# Substitutions in a minibinder against BglII

The target is the restriction endonuclease BglII.

Target sequence: MNWYNNESDGKLFAGVKKGIAMMNTLNKYFPADILEKYEIYSYYHAAEILSAAYPNEFHELIDALRNVDISIDDILEAGGNESAIPPKFKKVLFPKGWAETRVHGDLHIELTIRSGEEENRSFVLQDYVNGYNIDFFKNKIALDTEWNSKDQTFDRDLMAMRTYYEFNIISMGIIITRGTELKTFPKHYGLNKYGASTTWMGKLTYRLDSRRSGGCPILAIGITPRCIRGYQPDNLTSD

Starting binder sequence: MRERLREFFLKNFGSEELFEQFMEKYGEKVERSQGFYLNIFNALLDFFGDEVDNVSDYFFDFFILR

The predicted pose of the binder on its target:
């Protein structure tokens, strides 16, 4: 594609990347401390919708992101299992009224046929909507966390969110996952379960760039090493 | 939808046997879904589990993004 013509000219793309790194448009909406700790992308105006239309929920998200307490020991004890991370987000979000929520519903259809030649029709499709649980729901916002699952789990999240968006159950979704800097962990930690096919920001943006959210606005939030108390990168350790 | 799913299994996995196994377990759900992609997609991911990497890519390419 021709966006890719610009990228195939490496000098032009490199210049654009440098300019983008110096200009963070998200600083209109997010505090500087959040942008330092989290890798954030806004798809289909998710940041604008959240900050402008849902200011209470936006401030609650910011507060939760500031207060979530993840340590390297939590991650090491889990050994790459994601069981240690969801409780951390439950601790900061549930007290604010974000709740685990399941969507289930029947479809009722009535056809009024005005031809005079056919009778009206009415029918019910039971269990027509039977989606996955939403980890955290408030108002018209769905939020899911994905730490180290199979990358296709993002497709479950996005298929559900695009469906709920179509039904006007949500106005936007939030997905919190491992940031690009945490695609893998430094070798000295021995965390071998983090691999190419697990959930991390690159696998999420790949799907969002392919419009798998179906136009549902998505705020993608990546946990970085700066969010992890006690984290020691390879470069500092080797020095 | 049944025949589209058969074609999906043959094209992407080369296996009518896998299609028949899927329909044995999820056939009623497929028929009740009336082509509703959320239900069918979730059934496919549940059937294949974590062992198959490409199910979602195949689904989107075959049914949605073509």
């Amino acid at each position: 594609m021709n966006w890719y013509n610009n990228e195939s000219d490496g000098k032009l793309f490199a210049g654009v990347k440098k300019g983008i790194a110096m200009m963070n448009t998200l600083n209109k909406y997010f505090p500087a401390d959040i942008l330092e700790k989290y890798e954030i992308y806004s798809y289909y105006h998710a940041a604008e919708i959240l900050s402008a239309a849902y200011p209470n929920e936006f401030h609650e998200l910011i507060d939760a992101l500031r207060n979530v307490d993840i340590s390297i020991d939590d991650i090491l004890e889990a050994g790459g299992n994601e069981s240690a991370i969801p409780p951390k987000f439950k601790k900061v979000l549930f007290p604010k009224g974000w709740a685990e929520t399941r969507v289930h519903g029947d479809l009722h259809i009535e056809l009024t046929i005005r031809s005079g030649e056919e009778e009206n029709r009415s029918f019910v499709l039971q269990d027509y909507v039977n989606g996955y649980n939403i980890d955290f729901f408030k108002n018209k916002i769905a939020l899911d966390t994905e730490w180290n699952s199979k990358d296709q789990t993002f497709d479950r999240d996005l298929m559900a969110m695009r469906t709920y968006y179509e039904f006007n159950i949500i106005s936007m979704g939030i997905i919190i996952t491992r940031g690009t800097e945490l695609k893998t962990f430094p070798k000295h930690y021995g965390l071998n379960k983090y691999g190419a096919s697990t959930t991390w920001m690159g696998k999420l943006t790949y799907r969002l760039d392919s419009r798998r959210s179906g136009g549902c606005p998505i705020l993608a939030i990546g946990i970085t090493p700066r969010c992890i108390r006690g984290y020691q990168p390879d470069n500092l350790t080797s020095d | 939808m049944r025949e589209r799913l058969r074609e999906f299994f043959l094209k992407n996995f080369g296996s009518e046997e896998l299609f028949e196994q899927f329909m044995e377990k999820y056939g009623e759900k497929v028929e009740r879904s009336q082509g509703f992609y959320l239900n069918i997609f979730n059934a496919l991911l549940d059937f294949f589990g974590d062992e198959v990497d490409n199910v979602s890519d195949y689904f989107f390419d075959f049914f949605i993004l073509r």

Every structure and effect on binding described here comes from computation rather than experiment.

## Step 1: N39→M

What happens when methionine replaces N39 in the binder's helix 3?

By the model, the variant is less likely to bind than the starting design, which remains the running best. N39 hydrogen-bonds to the backbone of target Y128. Methionine's side chain cannot donate that bond, a plausible cost, though the variant cannot be placed reliably.

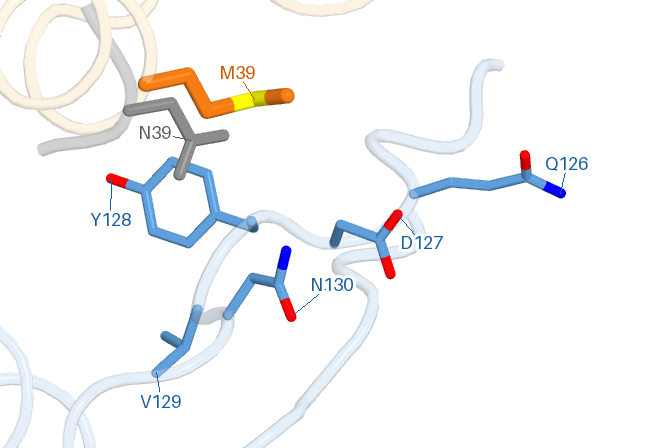
N39→M near target Y128 and N130, with the old side chain gray, the new one orange and target residues blue. Here and below, any dashes link polar atoms that lie close in one sampled model; some don't hold up in repeat predictions, and the text doesn't count them.

## Step 2: S33→K

How does lysine fare in place of S33 in the binder's helix 2?

Binding becomes less likely in the model, so serine stays. S33 only grazes target Y128. The variant's position is uncertain, but a long side chain may not fit here.

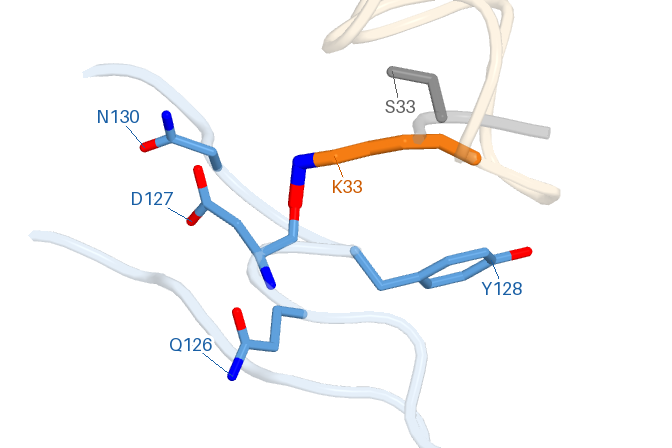
S33→K beside target D127 and Y128.

## Step 3: N42→L

What does leucine do in place of the binder's N42, in helix 3?

The model rates it less likely to bind, and it is dropped. Leucine keeps asparagine's contact with target Y132 and adds one with R156, but binder D46 loses its salt bridge to that arginine. A nonpolar neighbor may disturb the charged pair.

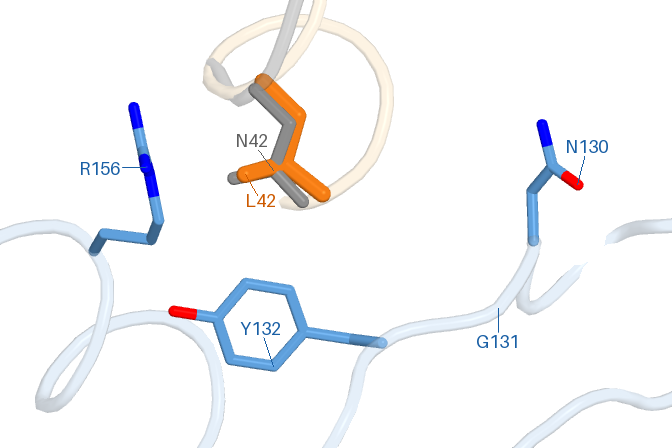
N42→L with target Y132 and R156.

## Step 4: L65→W

What follows when L65, in the binder's helix 4, becomes tryptophan?

Predicted binding is about as likely as before, so leucine stays. L65 has no lasting target contact, whereas tryptophan rests against target R211. Binder S56 and D57 gain hydrogen bonds to target R212 and Y206 respectively, while binder F60 leaves target D155. Added contacts need not improve a design.

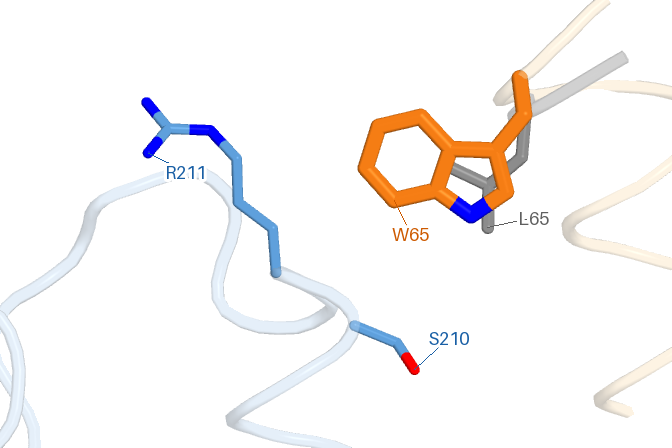
L65→W near target S210 and R211.

## Step 5: F36→Y

How does tyrosine compare with the binder's loop residue F36?

It makes the design less likely to bind, by the model, and is set aside. Both rings lie against target Y128, V129, T163 and F167, and binder N39 gains a hydrogen bond to the backbone of target N130. These contacts do not explain the decline, though the hydroxyl may be awkward on a mostly nonpolar patch.

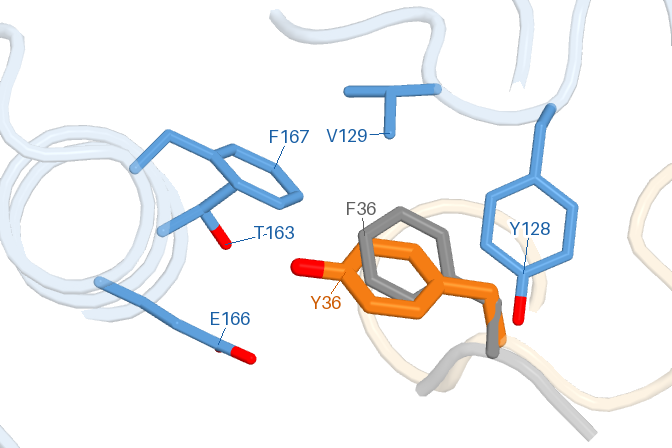
F36→Y among target Y128, V129, T163 and F167.

## Step 6: L45→Q

What if glutamine takes the place of L45 in the binder's helix 3?

The computed chance of binding falls, and leucine is retained. L45 lies against target R156, whose side chain has a hydrocarbon stretch. Polar glutamine may cover this less well, but there is no dependable structure to check.

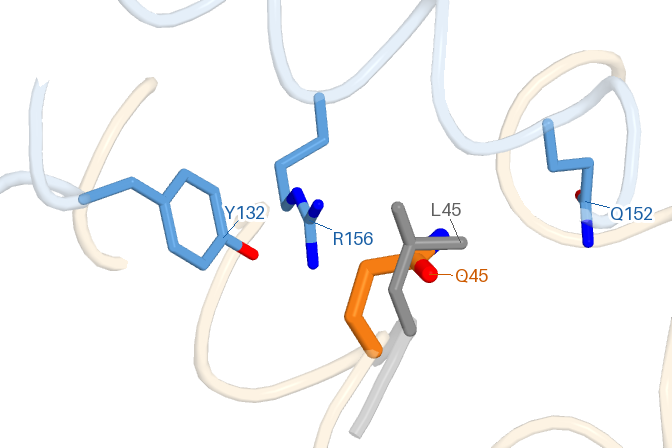
L45→Q near target Y132, Q152 and R156.

## Step 7: D57→T

What comes of exchanging D57, in the binder's helix 4, for threonine?

This variant is modelled as less likely to bind and is not kept. D57 forms a salt bridge with target R212, which neutral threonine cannot do. That loss is a reasonable explanation, although the new arrangement is unresolved.

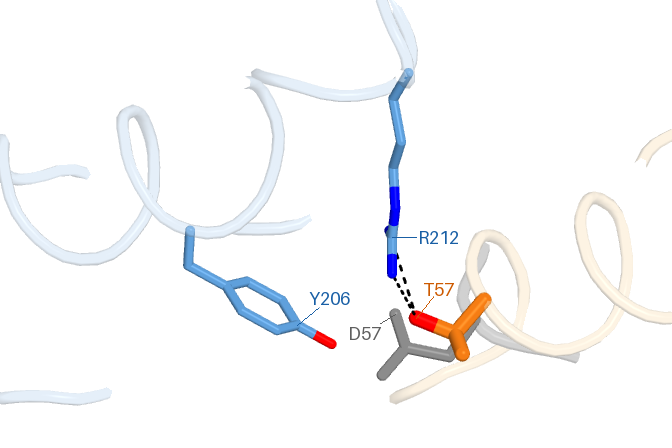
D57→T with target Y206 and R212.

## Step 8: S56→R

How does the binder respond to arginine at S56, also in helix 4?

It is far less likely to bind, by the model, so serine remains. S56 nestles against target Q152 and D155, hydrogen-bonding to both, and its backbone also bonds to Q152. The variant finds no convincing placement; arginine is probably too large for this polar site.

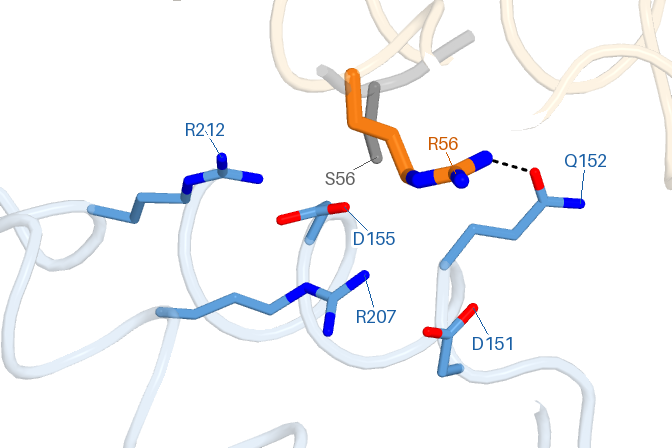
S56→R among target Q152, D155 and R212.

## Step 9: F41→I

What is the effect of isoleucine at F41 in the binder's helix 3?

The model finds this design more likely to bind, and it becomes the running best. Both side chains touch target D155 and M159. Binder Y37 now reaches M159, and the backbone of binder N54 hydrogen-bonds to target Q152. The smaller residue may let the binder settle closer, despite bringing binder D57 near the like charge of D155.

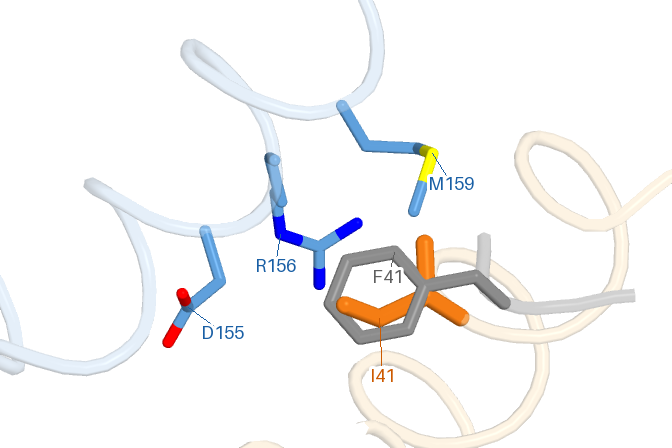
F41→I beside target D155, R156 and M159.

## Step 10: F36→L

What happens when the binder's loop residue F36 becomes leucine?

Binding is more likely, by the model, and L36 is carried forward with I41. Of the ring's target partners, Y128, V129, T163 and F167, leucine keeps only Y128 here, though it also meets V129 in later structures. The contacts do not explain the gain. Taken with tyrosine's result, it suggests that a compact nonpolar residue fits better than a ring.

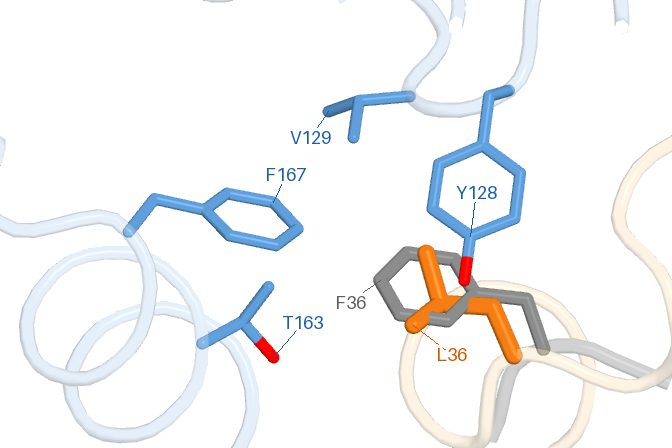
F36→L with target Y128, V129, T163 and F167.

## Step 11: D53→E

What does lengthening the binder's loop residue D53 to glutamate do?

The predicted likelihood of binding hardly moves, and aspartate stays. Either acid forms a salt bridge with target K150, so charge may matter more than length. Binder D57 is no longer close to target D155, with no evident benefit.

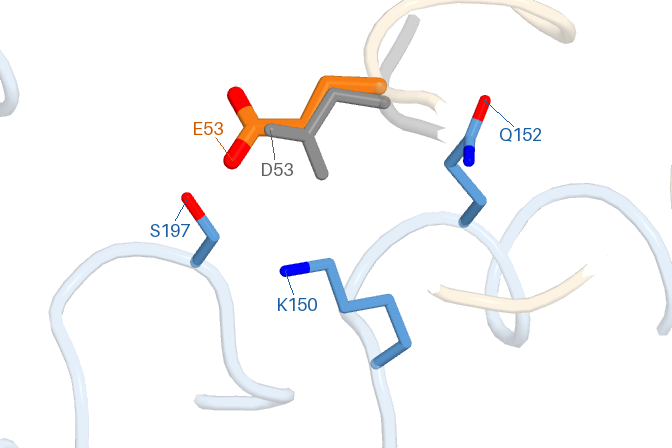
D53→E near target K150 and Q152.

## Step 12: Q34→R

How does arginine fare at the binder's loop residue Q34?

By the model, the design is more likely to bind, so R34 joins the running best. Like glutamine, arginine leans on target L125, and binder N39 gains a hydrogen bond to the backbone of target N130. The longer side chain may seat the loop better. That bond also appears with F36→Y, so it is no guarantee of improvement.

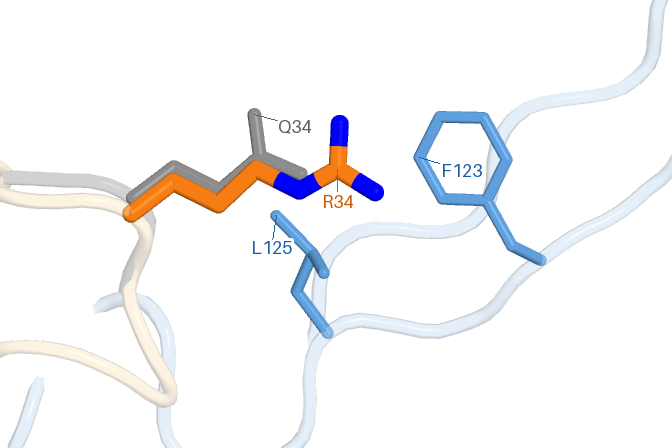
Q34→R beside target F123 and L125.

## Step 13: S33→I

What if S33, in the binder's helix 2, becomes isoleucine?

The variant comes out far less likely to bind in the model and is discarded. Serine by now sits against target Y128, as does isoleucine, but the substitution costs binder N39 its bond to target N130. Together with lysine's result, this suggests limited room.

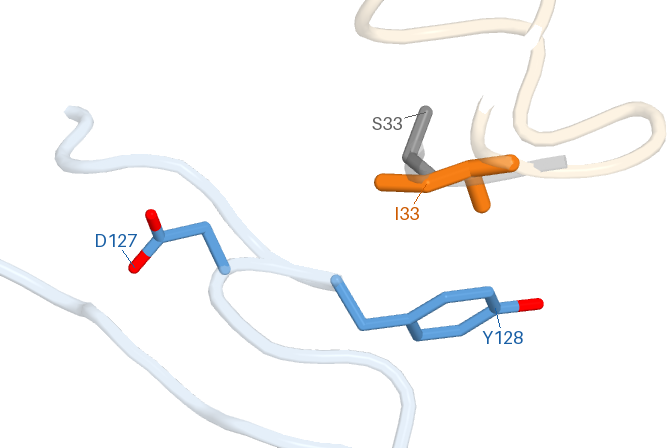
S33→I next to target D127 and Y128.

## Step 14: E28→D

What results from shortening E28, in the binder's helix 2, to aspartate?

The model considers binding about equally likely, leaving the running best unchanged. Neither acid consistently touches the target. Binder K29 gains contact with target N130 while binder R32 loses its hydrogen bond to the backbone of target Q126, changes that may offset each other.

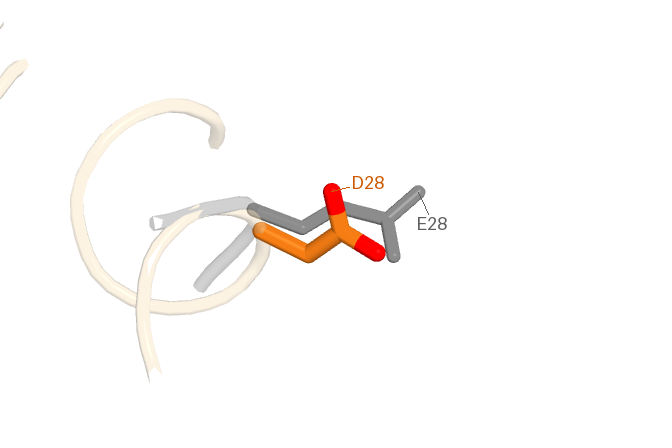
E28→D, with no target residue near enough to draw.

## Step 15: N39→G

How does glycine compare with N39 in the binder's helix 3?

Modelled binding becomes far less likely, so asparagine stays. N39 now hydrogen-bonds to target Y132 and the backbones of Y128 and N130, whereas glycine holds no stable contact. Binder R32 loses its bond to target Q126, and binder S33 and R34 leave target Y128 and L125, although binder L36 gains target F167. As methionine also suggests, the amide seems to anchor this region.

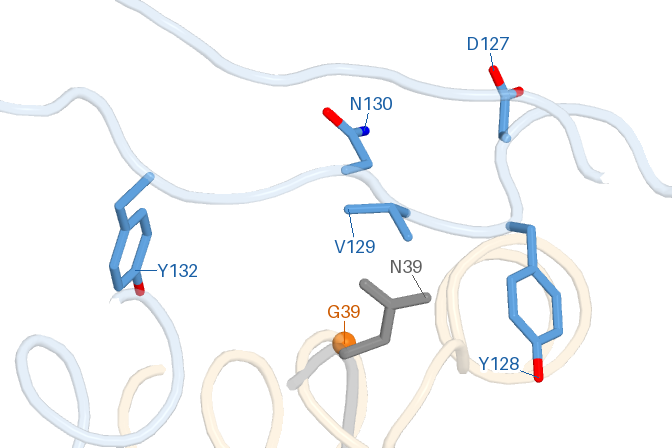
N39→G with target Y128, N130 and Y132.

## Step 16: L45→W

What does tryptophan do at L45 in the binder's helix 3?

It leaves the design far less likely to bind, by the model, and is rejected. Leucine touches target Q152 and R156; tryptophan trades Q152 for D155. Binder S33, L36 and N39 lose their respective contacts with target Y128, V129 and N130, suggesting that the bulky ring shifts the binder.

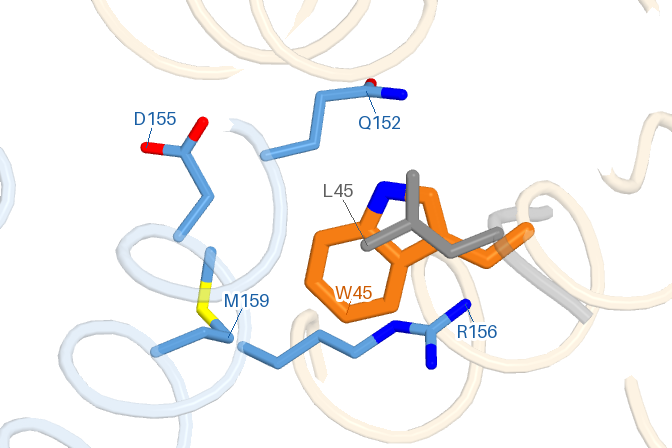
L45→W among target Q152, D155 and R156.

## Step 17: I41→K

What follows from placing lysine at I41 in the binder's helix 3?

The model judges binding far less likely, and isoleucine remains. I41 rests on target D155 and M159. Lysine could in principle pair with D155, but no trustworthy arrangement emerges. Burying a charge beside M159 may be costly where both phenylalanine and isoleucine are accommodated.

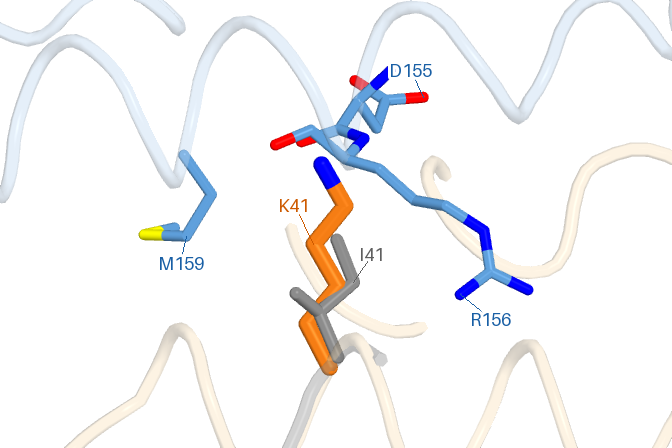
I41→K, laid onto the earlier design's pose, with target D155, R156 and M159.

## What this target wants from a binder

The overall best design combines Q34→R, F36→L and F41→I. By the model, it is far more likely to bind than the starting design, and its interface is predicted with confidence.

Final binder sequence: MRERLREFFLKNFGSEELFEQFMEKYGEKVERSRGLYLNIINALLDFFGDEVDNVSDYFFDFFILR

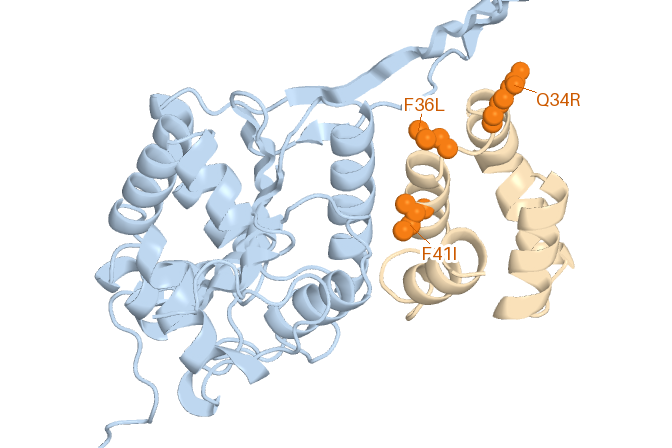
The final complex, with the target pale blue, the binder pale orange and side chains that differ from the start as orange spheres.

The predictions favor a nonpolar center, with binder Y37, L38, I41, F59 and F60 gathered around target M159. Medium-sized aliphatic side chains do best among those tried at binder positions 36, 41 and 45, and arginine is preferred to glutamine at 34, against target L125.

Around this center, they favor compact polar residues: binder N39 bonding to the backbone of target Y128 and N130, S56 to target Q152 and D155, and a small S33 beside target Y128. The backbones of binder V52, N54, V55 and S56 also hold target Q152. Salt bridges join binder R32, D46, D53 and D57 to target D127, R156, K150 and R212 respectively, with either acid serving at 53.

In the binder, the predictions discourage bulk at 33, 45 and 56, tyrosine at 36, lysine at 41, leucine at 42, glutamine at 45, and losing the amide at 39 or the charge at 57. Fit appears to matter more than simply touching more of the target.